Tuning a nanobody against a bacterial polyketide cyclase

The target, a bacterial polyketide cyclase: MMQVQHVSRYIHRSPSEVQAFAANPANLPQWAAGLAGSEVTRDGERWLATAPFGRVSIRFCADNPFGVMDHDVELEDGTLFHNPMRVVPNGEGSELTFTLFRQADMSDEQFAADRQAVENDLETLKALLEGPAATSES

The starting nanobody, numbered sequentially like the target: QVQLVESGGGLVQAGGSLRLSCAASGSIFSFGVMGWYRQAPGKERELVAAIRIGSGRTYYADSVKGRFTISRDNAKNTVYLQMNSLKPEDTAVYYCAAAGFRTLLAYWGQGTQVTVSS

A model of the two together, with the target as the first chain:
């Protein structure tokens, strides 16, 4: 049994718009700060990125109409992060939830920093989706 | 903003030793991994050594195995690179780097020069 926290954000866009953007691994460098400036390339059913301390493998769940954006991130040393991520309707917009699991070797300070990193990433994603950029309707 | 400050570089004769230090603003326990890169003039930056903060697992480039040791001091928020049996080909700017557990964004120090004369 792992300690868990849920991190959520309201996004003033439809659930399908949120899912279409956030479930596309090619978009990860735009909002996941850990991949900023990295090249994310497709390799079959997974995606690869080179990080400063090793190669990273990313695998998203199958396409679906249910707002499920679960994905796994595997580090070169075999450490696996399971990242459940869901979007559901909330009024005229969406509620996006990220389920954060504490890894067995994390200190309290590391887990708090990991939560803060997820909070920042979700805030970036919210700003991208709500902004006047390519995702806005004319 | 997280800052990493390297120290301990300098000029040393071949066969000598140096100890590099990287002091982090804030606790190093907030990072998942820390390590050292080096870049010689006209060459690509290469990973020299790394340590996962939680598990203590280490990595070393083949060219430095047996000569360099990475370690951490939690009380001082500092990561060290002990460099022994130095060779002229170890001459480079050495950069401290750190990344979080989930985010792969690296924070970089400004670098410290190591020069090994024959």
């Amino acid at each position: 049994m792992m300690q868990v926290q849920h991190v959520s954000r309201y996004i003033h866009r439809s659930p399908s718009e949120v899912q279409a953007f956030a479930a596309n691994p090619a978009n990860l460098p735009q909002w996941a700060a850990g991949l900023a400036g990295s090249e994310v390339t497709r390799d079959g059913e997974r995606w690869l990125a080179t990080a400063p301390f090793g190669r990273v493998s990313i695998r998203f769940c199958a396409d679906n109409p249910f707002g499920v954006m679960d994905h796994d991130v595997e580090l070169e040393d075999g450490t696996l992060f399971h990242n459940p991520m869901r979007v559901v309707p909330n009024g005229e917009g969406s509620e996006l939830t990220f389920t954060l699991f504490r890894q067995a070797d994390m200190s309290d300070e590391q887990f708090a920093a990991d939560r803060q990193a997820v909070e920042n990433d979700l805030e970036t994603l919210k700003a991208l989706l709500e902004g006047p950029a390519a995702t806005s309707e004319s | 903003q997280v800052q990493l400050v390297e120290s301990g570089g300098g000029l040393v004769q071949a066969g000598g030793s140096l100890r590099l230090s990287c002091a982090a603003s804030g606790s190093i326990f907030s990072f998942g991994v820390m390590g050292w890169y080096r870049q010689a003039p006209g060459k690509e930056r290469e990973l020299v050594a790394a340590i996962r903060i939680g598990s203590g697992r280490t990595y070393y480039a083949d060219s430095v195995k047996g000569r360099f040791t990475i370690s951490r001091d939690n009380a001082k928020n500092t990561v060290y690179l002990q460099m022994n049996s130095l060779k002229p080909e170890d001459t480079a700017v050495y950069y401290c780097a750190a990344a979080g557990f989930r985010t792969l964004l690296a924070y970089w120090g400004q670098g410290t020069q190591v020069t090994v004369s024959s």

Every structure and binding outcome here comes from prediction, and nothing was measured.

Q: The binder's framework-adjacent CDR3 residue Ala97 rests on target Phe53, while its Arg102 forms a salt bridge with target Asp114, hydrogen-bonds to Asn83 and touches Phe98. What does A97S/R102K do?

A: Predicted affinity decreases, and no reliable complex emerges. Serine adds polarity beside an aromatic ring, and lysine lacks arginine's broad hydrogen-bonding head, so either could be responsible. The starting design remains the baseline.

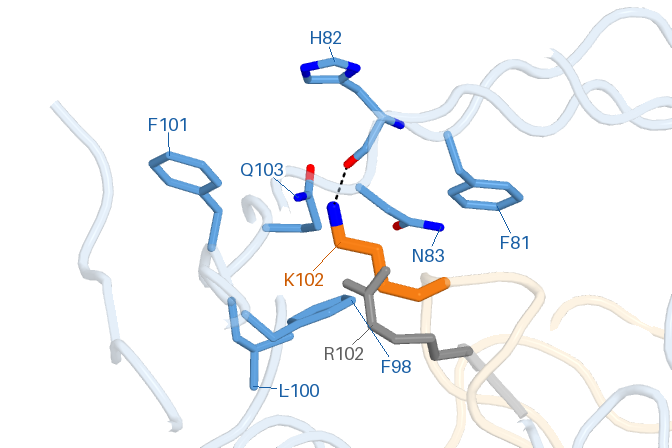
R102K (old side chain gray, new orange) with target residues in blue, including Phe81, Asn83 and Phe98. In every panel, a dashed line is a polar contact in that particular model; the discussion ignores those that don't recur across predictions.

Q: Binder Ala99, in CDR3, also lies against target Phe53. How does A99P fare?

A: It lowers predicted affinity and leaves the binding position uncertain. Proline removes a backbone NH and restricts the chain, which may distort the loop. Ala99 stays.

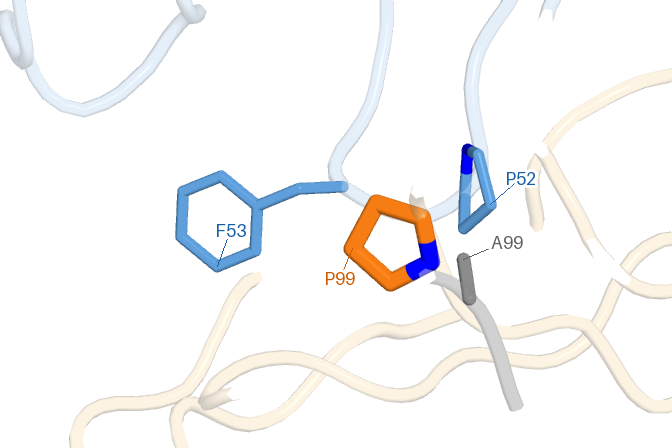
A99P beside target Pro52 and Phe53.

Q: In the binder, CDR1's Ser30 grazes target Glu109, Gln110 and Ala113, and CDR2's Arg52 pairs with target Asp77. What follows from S30P/R52Y?

A: Predicted affinity is about the same, so the baseline stands. Pro30 settles against Gln110 and Ala113, while Tyr52 leans on Asp77 and hydrogen-bonds to Phe53's backbone. These gains may offset losing the salt bridge and CDR1's hydrogen bonds to Glu109 and Gln110.

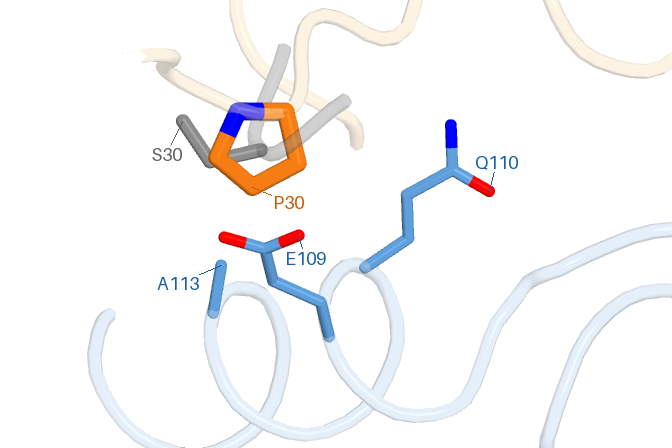
S30P near target Glu109, Gln110 and Ala113.

Q: Binder Leu105, in CDR3, shares a backbone hydrogen bond with target Gly34, and Arg52 still pairs with Asp77. What about R52Y/L105P?

A: With no dependable pose, predicted affinity decreases and both swaps are dropped. Tyr52 was tolerated in the previous step, so suspicion falls on the backbone-restricting proline, though it is not tested alone.

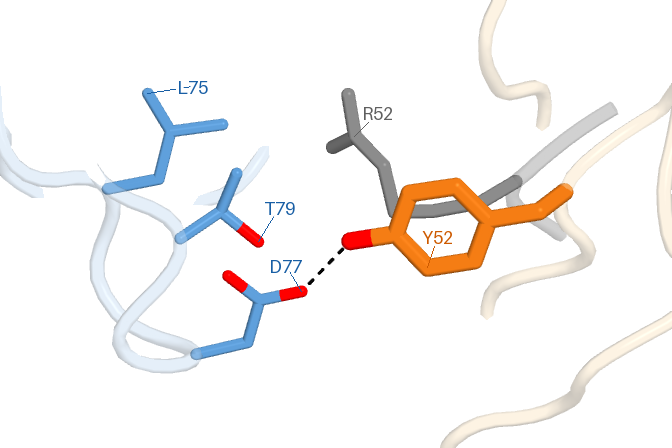
R52Y with target Leu75, Asp77 and Thr79.

Q: The binder's CDR3 residue Thr103 touches Ala117 on the target. Does T103I change anything?

A: Predicted affinity holds roughly steady. Ile103 makes the same contact, suggesting that either branched side chain serves and the hydroxyl matters little. The baseline keeps threonine.

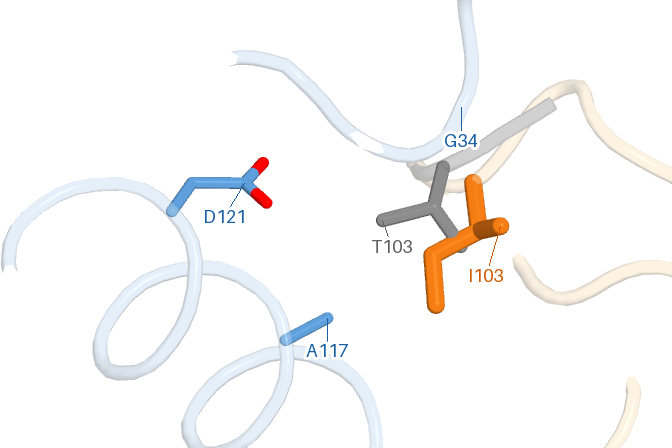
T103I among target Gly34, Ala117 and Asp121.

Q: Binder Arg57, in CDR2, also forms a salt bridge with target Asp77. What happens with R57K?

A: There is little change in predicted affinity, and the swap is not kept. Lys57 only brushes Asp77, and binder Phe29 loses its backbone hydrogen bond to target Gln110. Arg57's salt bridge seems dispensable here, at least while a positive charge remains.

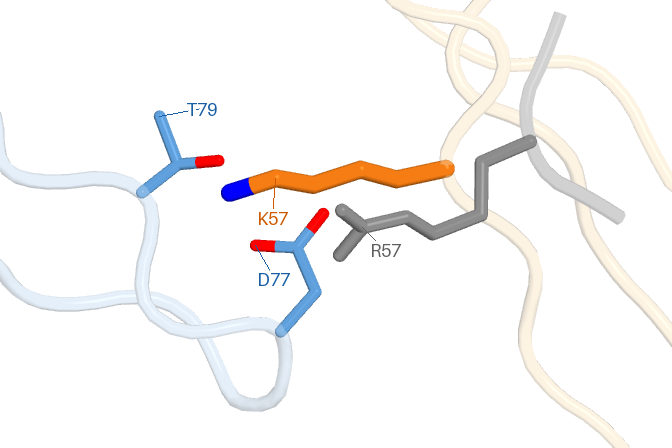
R57K next to target Asp77 and Thr79.

Q: Ser55, in the binder's CDR2, just reaches target Asp105. What comes of S55N?

A: Predicted affinity is essentially unchanged, as is the baseline. Asn55 is just as peripheral, and binder Arg52 trades target Asp77 for Asp105, probably a near-even exchange of salt bridges.

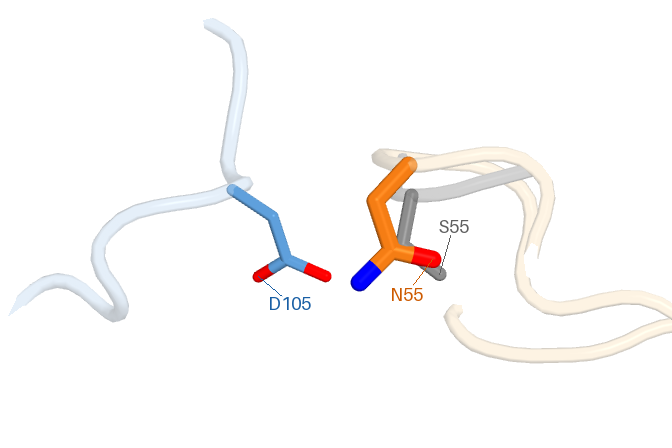
S55N beside target Asp105.

Q: Binder Ala98, in CDR3, makes only glancing contact with target Phe53. How does A98Y turn out?

A: Predicted affinity decreases, and the complex can no longer be modelled with confidence. A large, rigid ring may not fit at the base of this loop. The swap is discarded.

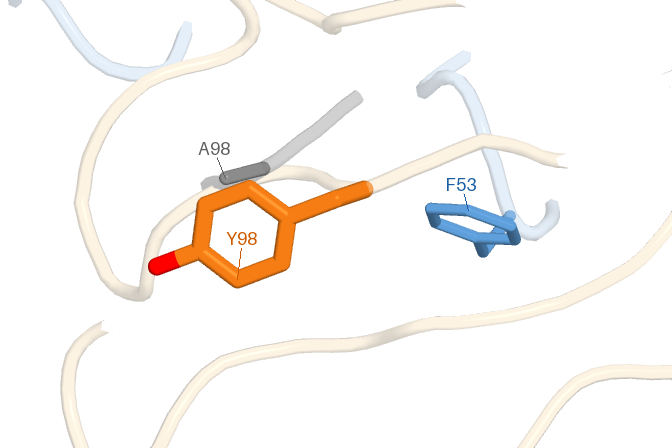
A98Y near target Phe53.

Q: The binder's Phe101, in CDR3, spreads across target Phe81, Gln103, Asp105, Met106 and Gln110. What does F101V bring?

A: Predicted affinity increases, and this becomes the baseline. Val101 keeps Phe81, Met106 and Gln110 but leaves the polar Gln103 and Asp105, while binder Phe29 loses its backbone bond to Gln110. Lost contacts do not explain a gain, but a compact hydrophobic group may sit here with less crowding.

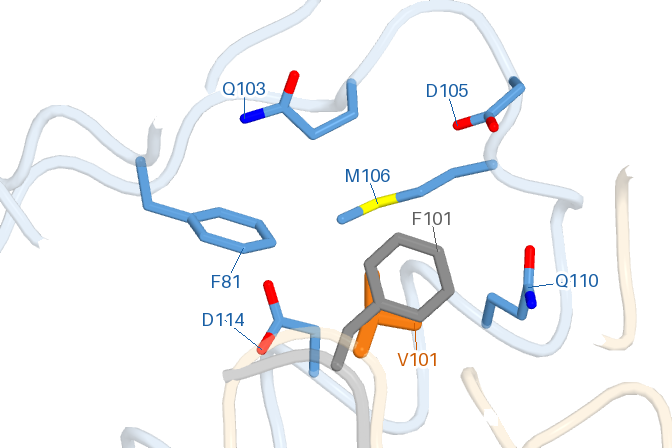
F101V amid target Phe81, Gln103, Asp105, Met106, Gln110 and Asp114.

Q: In the binder's CDR1, Ser30 skims target Glu109, Gln110 and Ala113, and Gly32 skims Gln110. What is the effect of S30N/G32Q?

A: The pair decreases predicted affinity and is set aside, although binder Arg52 gains a salt bridge to target Asp105. Asn30 grazes only Ala113, and Gln32 loosely meets Phe81, Asp105, Met106 and Gln110. Glycine's size or flexibility may matter, but the swaps cannot be separated.

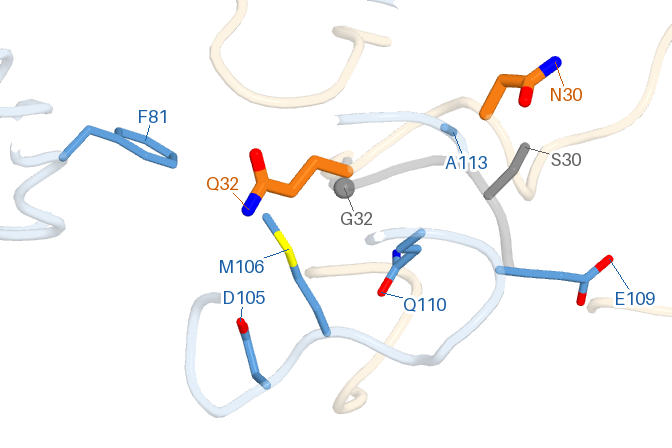
S30N/G32Q with target Phe81, Asp105, Met106, Glu109, Gln110 and Ala113.

Q: Binder Ala99 still sits against target Phe53. How does A99V compare?

A: Predicted affinity decreases, so alanine remains. Val99 touches target Pro52 as well as Phe53, so the contacts alone give no explanation. Branching close to the backbone may be awkward here.

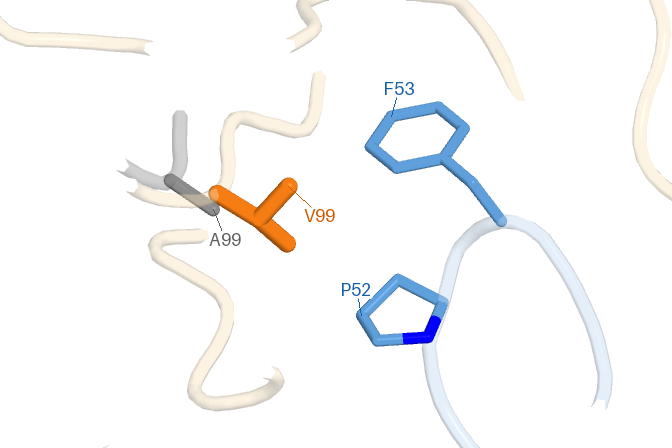
A99V against target Pro52 and Phe53.

Q: The binder's Phe29, in CDR1, now lies along target Glu109 and bonds to Ser107 through its backbone, while Ala98 grazes Phe53. Where does F29S/A98L lead?

A: It leads to increased predicted affinity and a new baseline. Ser29 hydrogen-bonds to Glu109, and Leu98 still barely reaches Phe53. Binder Ile53 gains a backbone hydrogen bond to target Gln110, while binder Leu105 loses its bond to Gly34. A hydroxyl plausibly suits the acidic Glu109, and leucine may fit where tyrosine's ring did not, but neither swap can claim the credit alone.

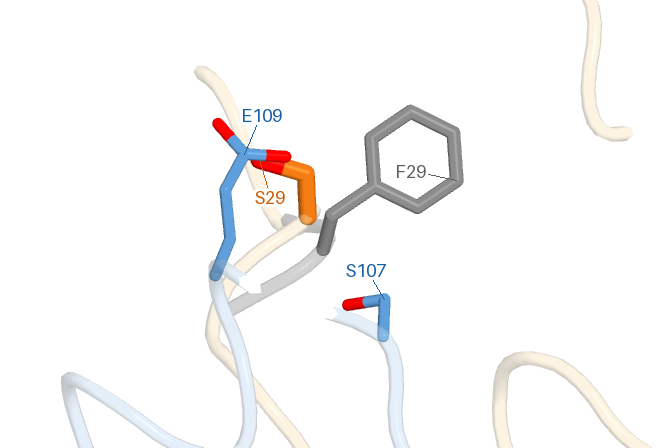
F29S beside target Ser107 and Glu109.

Q: In the binder's CDR3, Ala99 contacts target Phe53, and Leu105 now hardly touches Gly34. What does A99M/L105I do?

A: Predicted affinity increases greatly, and both swaps join the baseline. Met99 lies against Phe53, and Ile105 meets target Pro52. Together they probably cover this hydrophobic patch more snugly. Unlike proline or valine, methionine is flexible and unbranched, which may suit position 99, though its own share is unknown.

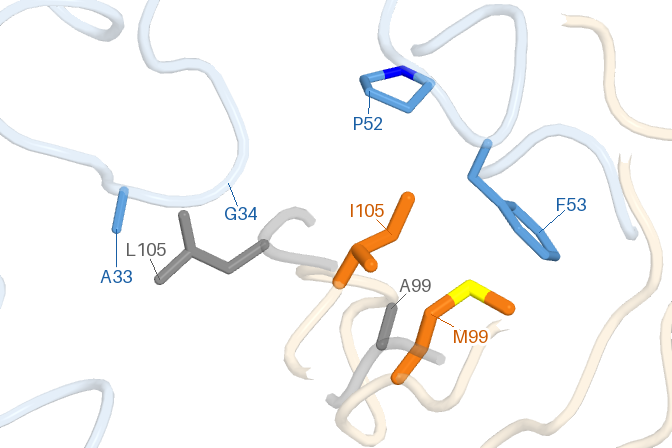
A99M/L105I with target Ala33, Gly34, Pro52 and Phe53.

Q: In the binder's CDR2, Ile53 has a backbone hydrogen bond to target Gln110, and Ser55 now sits against Asp105. What results from I53M/S55P?

A: A large decrease in predicted affinity leaves the baseline in place. Pro55 still touches Asp105, but Met53 loses the hydrogen bond, and the binder's framework Tyr37 no longer rests on target Pro52. Either swap might reshape CDR2 enough to shift the whole binder.

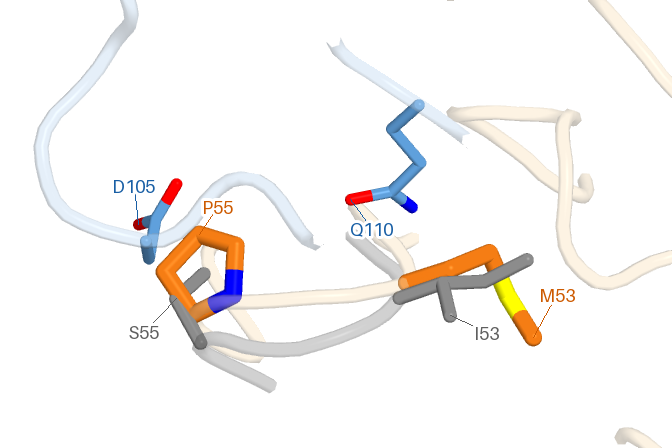
I53M/S55P near target Asp105 and Gln110.

Q: Binder Arg57 now hydrogen-bonds to target Thr79 and the backbone of Asp77. What happens with R57L?

A: Predicted affinity decreases sharply, and arginine is retained. Leu57 finds no stable contact, and binder Ile53 loses its backbone bond to target Gln110. Lysine was tolerated on an earlier baseline, so this acidic edge probably needs a long, positive hydrogen-bond donor, which leucine cannot supply.

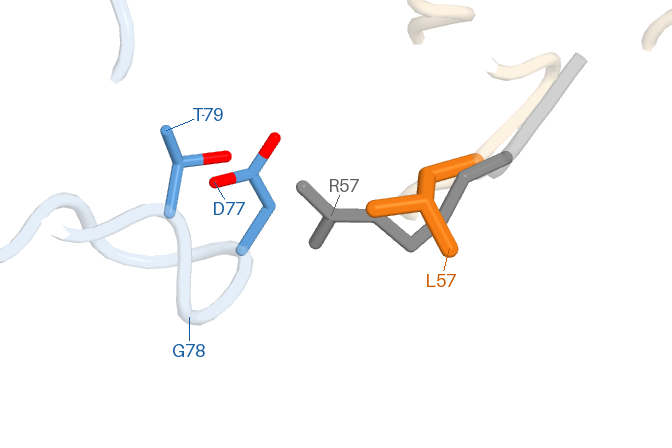
R57L with target Asp77, Gly78 and Thr79.

The best design overall carries F29S/A98L/A99M/F101V/L105I, with a confidently modelled interface and a predicted affinity far above the starting nanobody's.

Its sequence is: QVQLVESGGGLVQAGGSLRLSCAASGSISSFGVMGWYRQAPGKERELVAAIRIGSGRTYYADSVKGRFTISRDNAKNTVYLQMNSLKPEDTAVYYCALMGVRTLIAYWGQGTQVTVSS

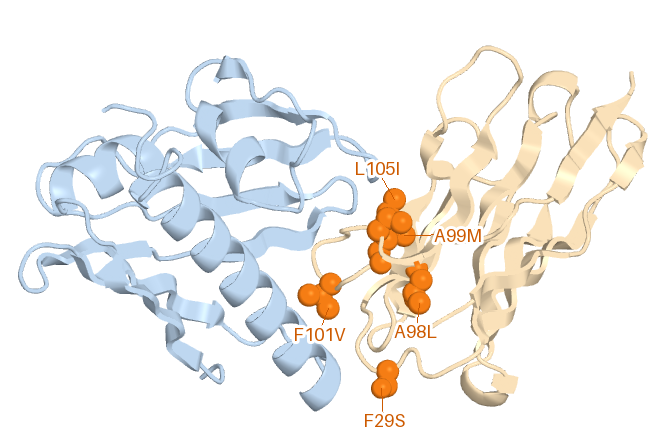
The final complex, with the target pale blue, the binder pale orange and side chains that differ from the start as orange spheres.

For this target, the predictions favor hydrophobic cover over its Pro52 and Phe53. The binder's Val33, Leu47, Ala50, Met99 and Thr103 gather around Phe53, while Tyr37 and Ile105 meet Pro52, with Tyr37 also bonding to its backbone. At binder position 101, compact valine is preferred to phenylalanine beside target Met106 and Gln110.

Around that core, they favor positive, hydrogen-bonding side chains facing the target's acids: binder Arg102 at Asp114 and Asn83, and Arg52 and Arg57 at Asp77 and Thr79, with Tyr59 reaching Glu76. Position 52 appears more forgiving, having accepted tyrosine in one pairing. The backbones of binder Phe31 and Ile53 hold target Gln110, and a small polar residue at binder position 29 appears compatible with nearby Glu109.

In the binder, the predictions argue against tyrosine at 98, proline or valine at 99, and leucine at 57. The pairs A97S/R102K, R52Y/L105P, S30N/G32Q and I53M/S55P are also disfavored, although the blame within each remains uncertain.